The target was a bacterial glutathione peroxidase.

Target sequence: MKWTLAVACLCAVCGVAGAAEEKAKPANALAFTMKDIDGKDVDLNTYKGKVIMMVNVASKCGNTKQYTPLEAIYKKYKEEGLVILAFPANNFGGQEPGSDKDIKEFCSGGKYNVTFPLFSKISVKGEDKHPLYQYLTTVETQPVKKGEVSWNFEKFLIGRDGTVKARFSPRTQPDAKDVVEAIESELKAGK

Starting nanobody, numbered sequentially along the chain: QVQLQESGGGLEQPGGSLRLSCATSGVTVSKYVTGWYRQAPGKQRELVATFFVGGMTNYADFVEGRFTISRDNAKNTVYLQMNGLRPEDTAVYYCHAIRSSYSGRRGENYWGQGTQVTVSS

Here is the predicted structure of the unmutated complex.
């Protein structure tokens, strides 16, 4: 009985399937591994089930004072499932020139006492933008429509399933009525 | 060194199909965000499709479901299946591979030389 010939046919089929073209996955803002401010890899899919605000940030901008209302809304809503993910970027006016260590000290150890997750500095605009922002900026959103990030402190609101739900301009305060209403709506919808 | 070599372009009729290939060497393609861009005469280069490291894909609105990007990690190759071709798809198509910088690490940004796609009117 040549048992190995029958097993070889099944193994060949499995082996060919395993070597085939990689299949596409559904669009998802959490389908990325990012480096945090300490250089540690963070799989963003670990935030699935939370309402997420992703914001590009800078230490030397007129909008840098938005760290204060960002921290306030984070503390207010974190127990309901809000997380804020901050991505330092030097794309606008050179206003984030420092190292990740400098940025962490500025945000966490000084004036602002930021407690939400900080990430390693990335590019958020142009052909060298990080893949996360390459994705985010192609999604149709309101009130800010798809397109390049326009300045420091642009905000993307991500639903519990990783779907991009809304986008707010740099000048819009994180605690503005329309931002808070969008956050509360997503917190209630997802359970 | 790193090389991205496109092939599969050519002349096609409206409604026809082409399959573009981008053979990569000097990189492990699965570690890069890869994609296709195009540049038509008199226009700026524009994104067509992206294949992200984690396997997610994204397409420009003008694709309208007609094109499919895929990646074969064992062959280190990225593809663009182009169906339902239209005269406005006429362009040079470029393969692109990027790994963005982080603080303290350089980014990588590689382009192929392009392959011509021509759709008769």

All structures and binding effects were computed rather than measured, and may be mistaken.

The first variant combined F52I in CDR2 with Y102W in CDR3. F52 had rested against target F32, P131 and Y135, while Y102 had contacted target K35, S120 and I122 and hydrogen-bonded to H130. With these substitutions, predicted affinity fell. The variant could not be placed reliably, and the effects of the two changes could not be separated.

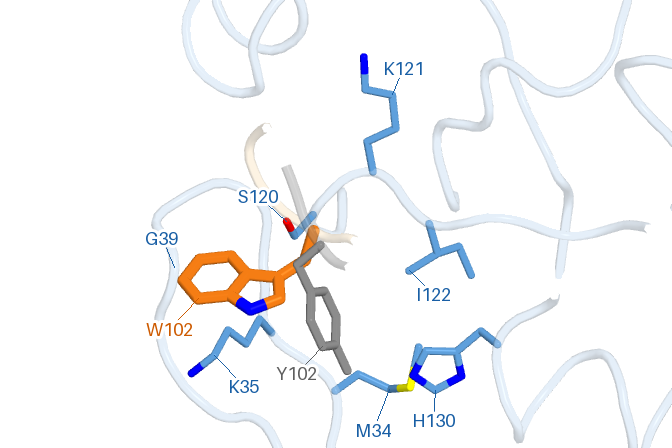
Y102W near target K35, S120, I122 and H130, with the old side chain gray, the new one orange and target residues blue. Here and below, any dashes link polar atoms that lie close in one sampled model; some don't hold up in repeat predictions, and the text doesn't count them.

V33T altered a CDR1 valine that lay against target P131. In the model, it left the binder far better at binding, and the variant became the best design so far. Threonine kept the proline contact, while binder T50 gained a contact with target Q134, and binder M56 with target P26. Threonine resembles valine in shape but carries a hydroxyl, which may have suited the polar surroundings of Q134.

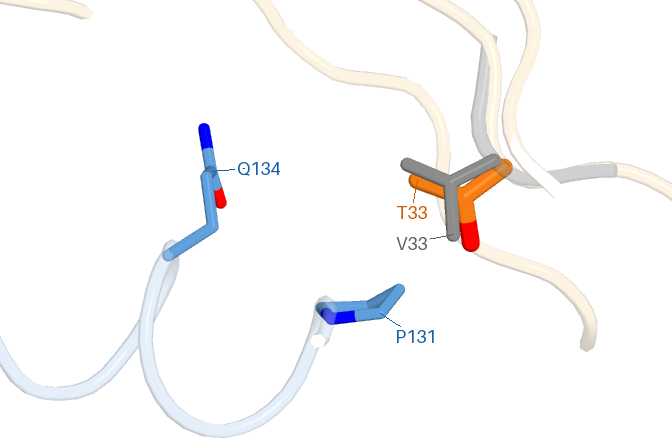
V33T beside target P131 and Q134.

T33Y placed an aromatic ring at the same site next to target P131. The model indicated a much weaker interface. Tyrosine reached target F32 as well, but binder F52 moved from P131 toward A27 and A31, and the salt bridge from binder R45 to target E127 was lost. The ring probably crowded its neighbours.

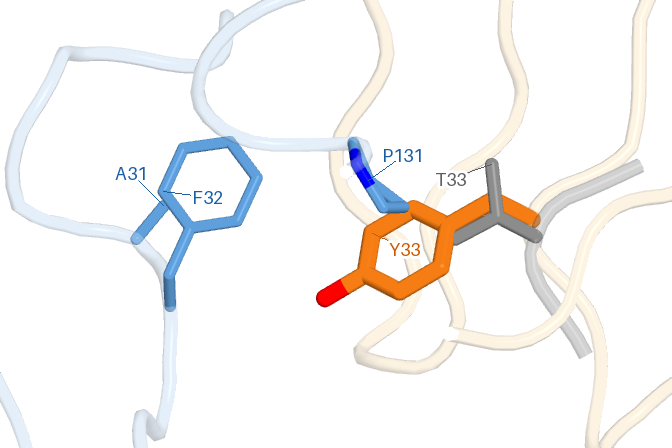
T33Y with target A31, F32 and P131.

H96K replaced a CDR3 histidine that only grazed target E127. Predicted affinity dropped sharply, and no dependable binding arrangement emerged. Lysine might have been expected to pair with the glutamate, so that slight contact did not explain the loss.

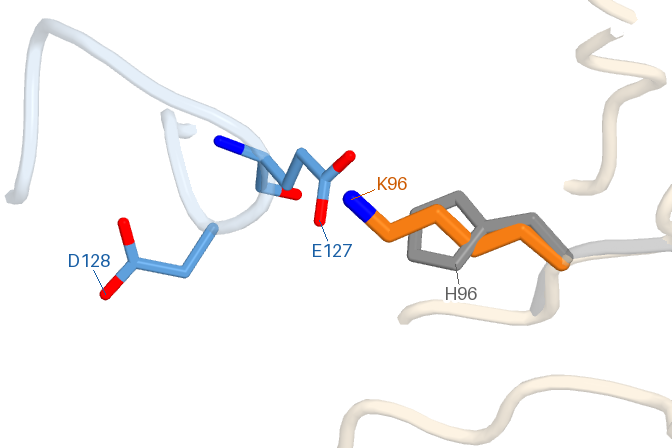
H96K, overlaid on the earlier pose, near target E127 and D128.

Y102W was then made alone, replacing the tyrosine that touched target K35, S120, I122 and H130. The modelled binder appeared worse at binding. Tryptophan retained only K35, and neighbouring binder S103 lost its backbone hydrogen bond to target K121. The larger ring, lacking a hydroxyl, apparently could not occupy the same site.

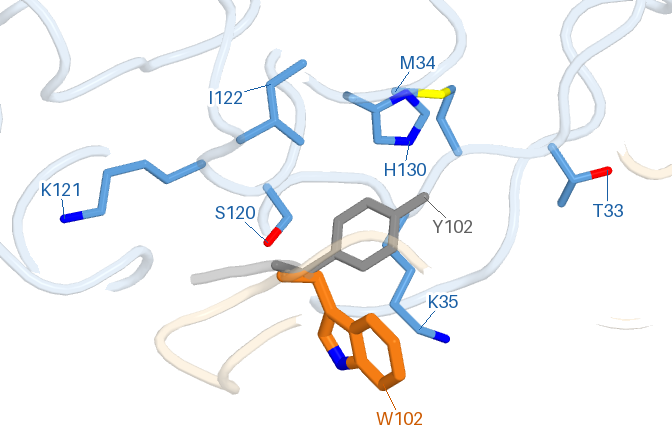
Y102W among target K35, S120, I122 and H130.

T33M lengthened the side chain facing target P131. According to the model, this greatly weakened the interface. Methionine touched both P131 and Q134, but binder T50, N58 and W111 lost their respective contacts with target Q134, Y135 and E127. As with tyrosine, extra reach seemed to come at the expense of other residues.

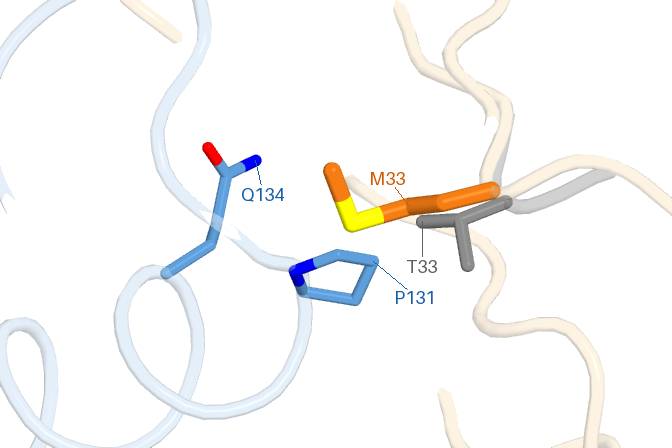
T33M beside target P131 and Q134.

G55Y and Y102K were introduced together. G55 in CDR2 had formed a backbone hydrogen bond with target K25, and Y102 had spanned the patch from target K35 to H130. Computed affinity declined. Y55 kept the backbone bond, but K102 touched only target K35, and the pose shifted, rearranging the CDR2 contacts. Lysine was plausibly a poor substitute for a ring beside another lysine, although its effect was not isolated.

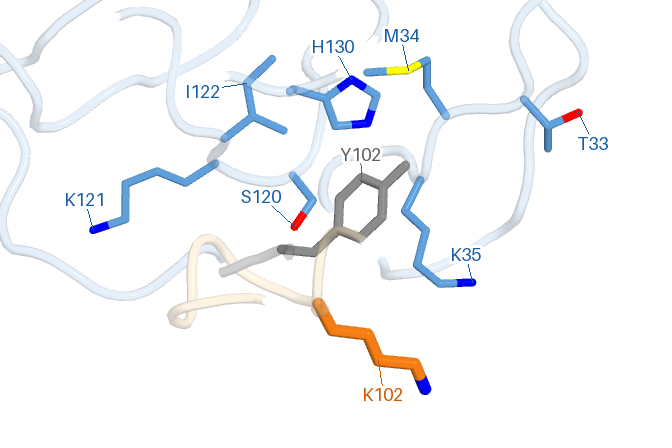
Y102K near target K35, S120, I122 and H130.

N109R changed a CDR3 asparagine in marginal contact with target E127 and D128. In the model, the binder became far worse at binding and had no well-defined position on the target. The contacts offered no explanation, but a second positive charge near these acidic residues had fared as poorly as the first.

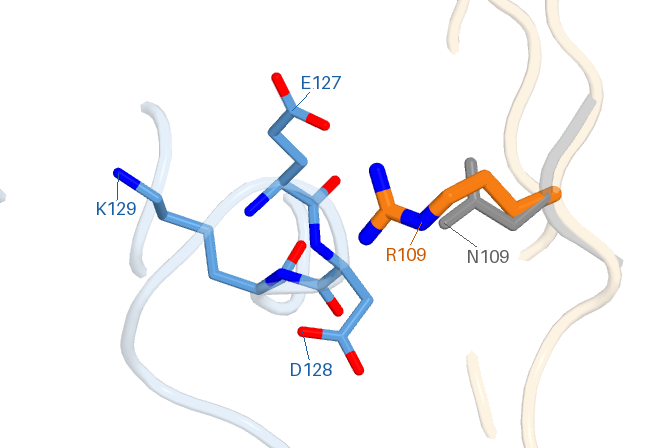
N109R, overlaid on the earlier pose, near target E127, D128 and K129.

M56L was paired with S100I. M56 in CDR2 had lain along target P26, A27, N28, F32 and Y135, and S100 in CDR3 had hydrogen-bonded to target H130. The prediction was a much weaker interface, with no reliable placement. Branched leucine may have followed the surface less well than flexible methionine, or isoleucine may have fitted poorly beside H130.

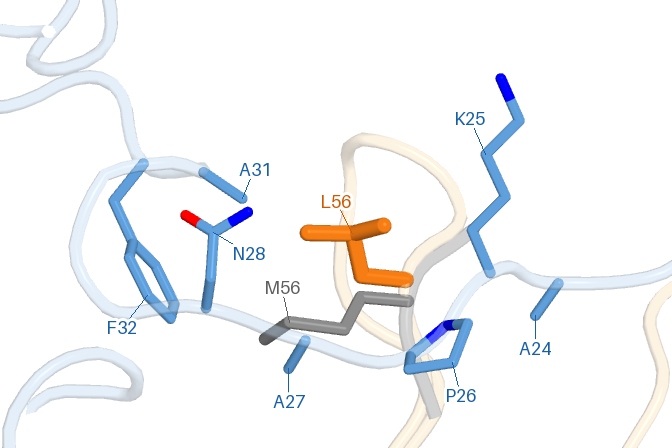
M56L with target P26, A27, N28 and F32.

I98K and S100W altered two CDR3 residues, which had touched target D128 and H130 respectively. Predicted affinity fell steeply, and the binding mode was again unresolved. Either the added charge or the bulky ring could have been responsible.

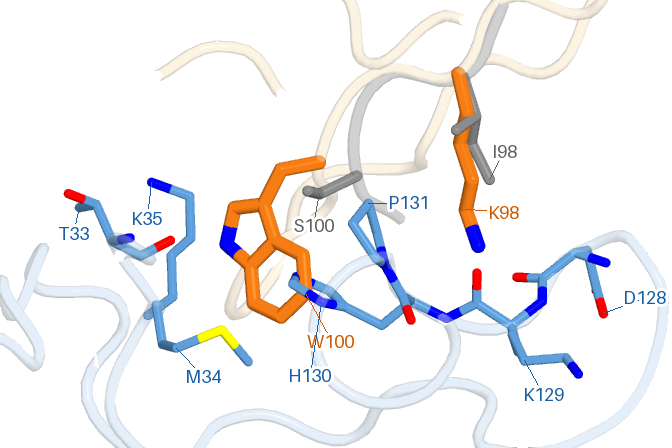
I98K and S100W, overlaid on the earlier pose, near target D128, H130 and P131.

S103G removed a CDR3 side chain that hydrogen-bonded to target D100, at a position whose backbone bonded to target S120 and K121. The modelled binder appeared better at binding, and this variant, carrying V33T and S103G, became the best design so far. Both backbone bonds survived, and binder Y102 gained a contact with target M34. Glycine may have let the loop settle more comfortably, outweighing the lost bond to D100.

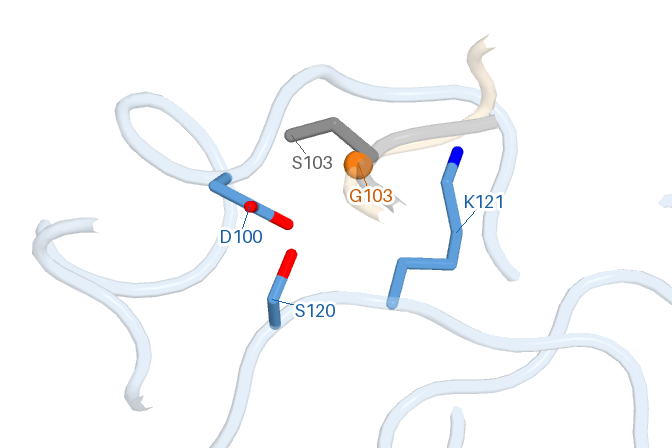
S103G with target D100, S120 and K121.

T50I replaced a CDR2 threonine that both touched and hydrogen-bonded to target Q134. The model indicated a weaker interface. Isoleucine preserved the contact but not the bond, and binder N58 lost contact with target Y135. The glutamine amide was probably better served by a hydroxyl than by additional hydrocarbon.

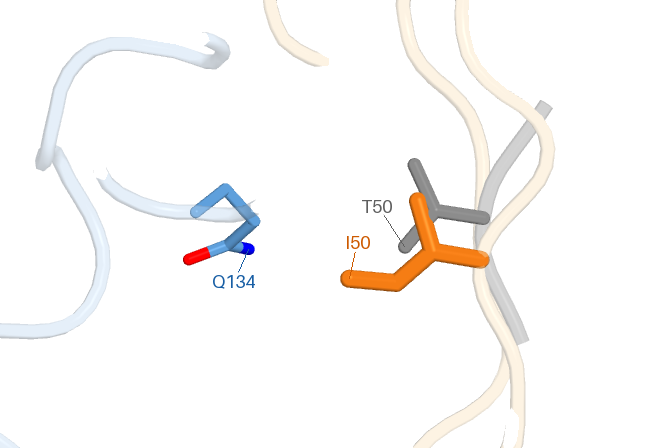
T50I beside target Q134.

G103K put a long, charged side chain on the glycine whose backbone bonded to target S120 and K121. Computed affinity dropped markedly. Lysine instead bonded to the backbone of target D38 and touched G39, while binder Y102 lost its contacts with M34 and I122 and its bond to H130. The order of glycine, serine and lysine suggested that this position had little room for a side chain.

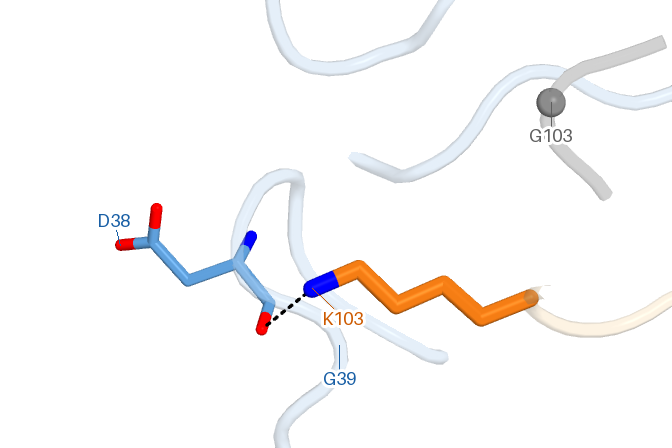
G103K near target D38 and G39, with the earlier binder overlaid on the new pose.

Y102H substituted a smaller ring for the tyrosine, which by then touched target M34, K35, S120 and I122 and hydrogen-bonded to H130 and the backbone of target T33. In the model, the binder was left far worse at binding. Histidine contacted only K35, and binder G103 lost its bond to target K121. Tryptophan and lysine had likewise kept only K35, suggesting that the site needed tyrosine's particular length and hydroxyl.

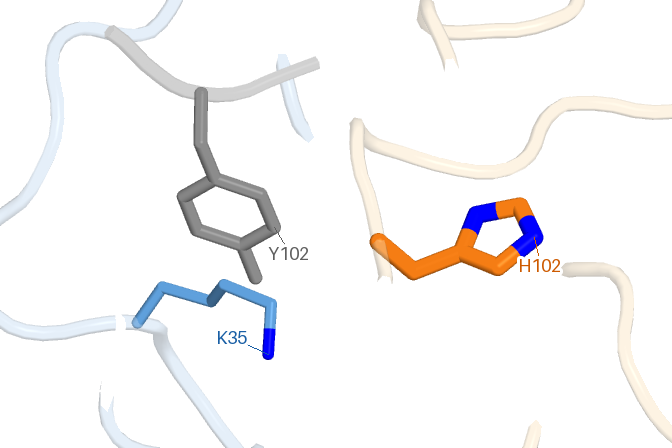
Y102H beside target K35, with the earlier binder overlaid on the new pose.

T33Y, at the position facing target P131, was revisited with G103 present. The model again indicated a weaker interface, though by a smaller margin than before. Tyrosine touched target F32 and P131, binder F52 once more left P131, and binder G54 and G55 lost their backbone bonds to target K25. The repeated displacement of F52 supported crowding as the cause.

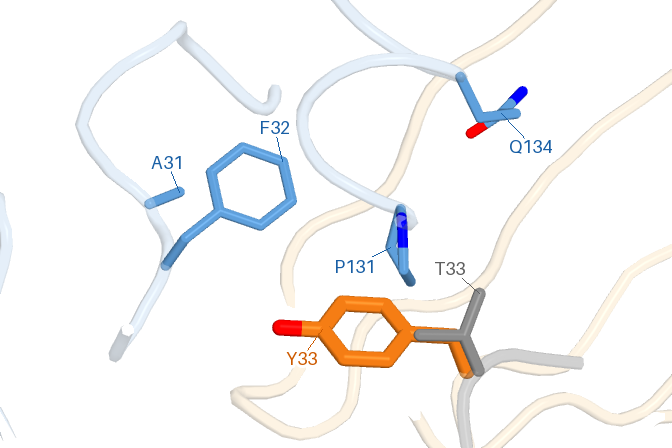
T33Y with target A31, F32, P131 and Q134.

T57M extended a CDR2 threonine that rested against target A24. Predicted affinity fell substantially. Methionine touched target A24, K25 and P26 and made backbone bonds with K25 and A27, but binder M56 lost N28 and F32, and binder G54 lost its bond to K25. The new contacts seemed to draw M56 away from a more valuable site.

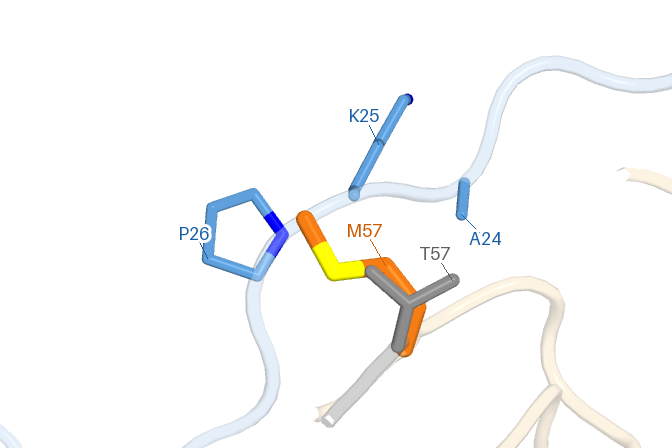
T57M along target A24, K25 and P26.

I98L and S100P were made together in CDR3, where I98 had touched target D128 and S100 had touched H130. The modelled binder appeared better at binding, and the variant became the best design so far. L98 now lay against target P131, and P100 against H130 and P131, although binder G54 lost its bond to target K25 and Y102 its contact with M34. Nonpolar contact around P131 and a loop stiffened by proline were plausible reasons, but neither substitution was tested alone.

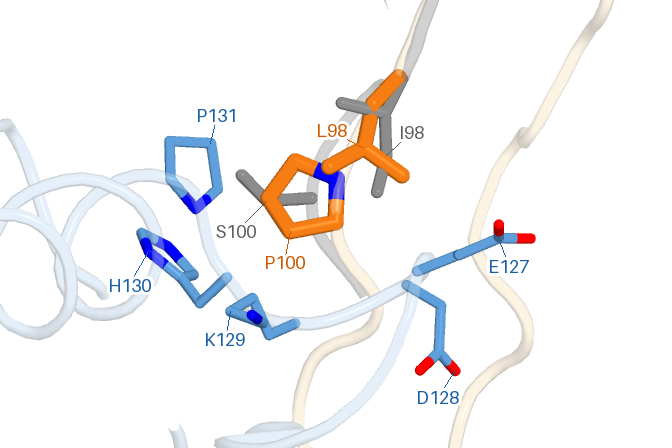
I98L and S100P near target D128, H130 and P131.

The best design overall carried V33T, I98L, S100P and S103G. It had a confidently modelled interface and was predicted to bind far better than the starting nanobody.

Final sequence: QVQLQESGGGLEQPGGSLRLSCATSGVTVSKYTTGWYRQAPGKQRELVATFFVGGMTNYADFVEGRFTISRDNAKNTVYLQMNGLRPEDTAVYYCHALRPSYGGRRGENYWGQGTQVTVSS

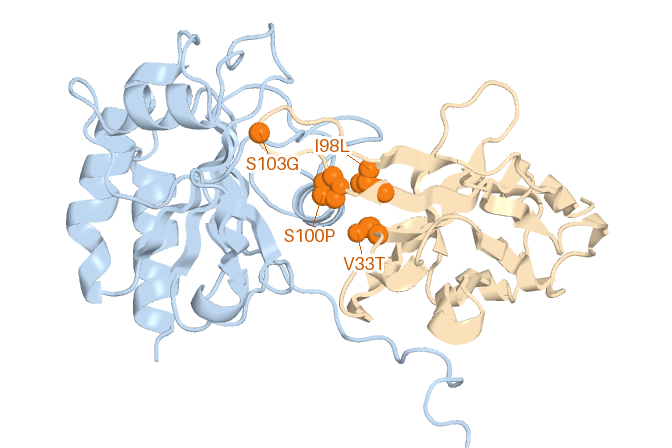
The final complex, with the target pale blue, the binder pale orange and side chains that differ from the start shown as orange spheres.

Taken together, the predictions favored a close fit around target H130, P131 and Q134. On the binder, this meant a small threonine at 33, leucine and proline as a pair at 98 and 100, and a hydroxyl at 50 to bond with Q134. They also favored tyrosine at 102, spanning target K35, S120, I122 and H130, followed by glycine at 103, whose backbone bonded to S120 and K121. In CDR2, the nonpolar F52 and M56 covered target F32, while G55 and T57 paired with the backbone of K25, although positions 52, 55 and 56 were never varied alone. Binder R19, R45, D61 and R71 formed salt bridges with target E21, E127, K146 and E22 respectively, but their importance was untested.

The predictions disfavored larger side chains at binder positions 33, 57 and 103, loss of the hydroxyl at 50, and every replacement tried for Y102. Added positive charge near target E127 and D128 also fared poorly, despite the apparent complementarity. The favored binder relied on compact side chains that left their neighbours' main contacts in place.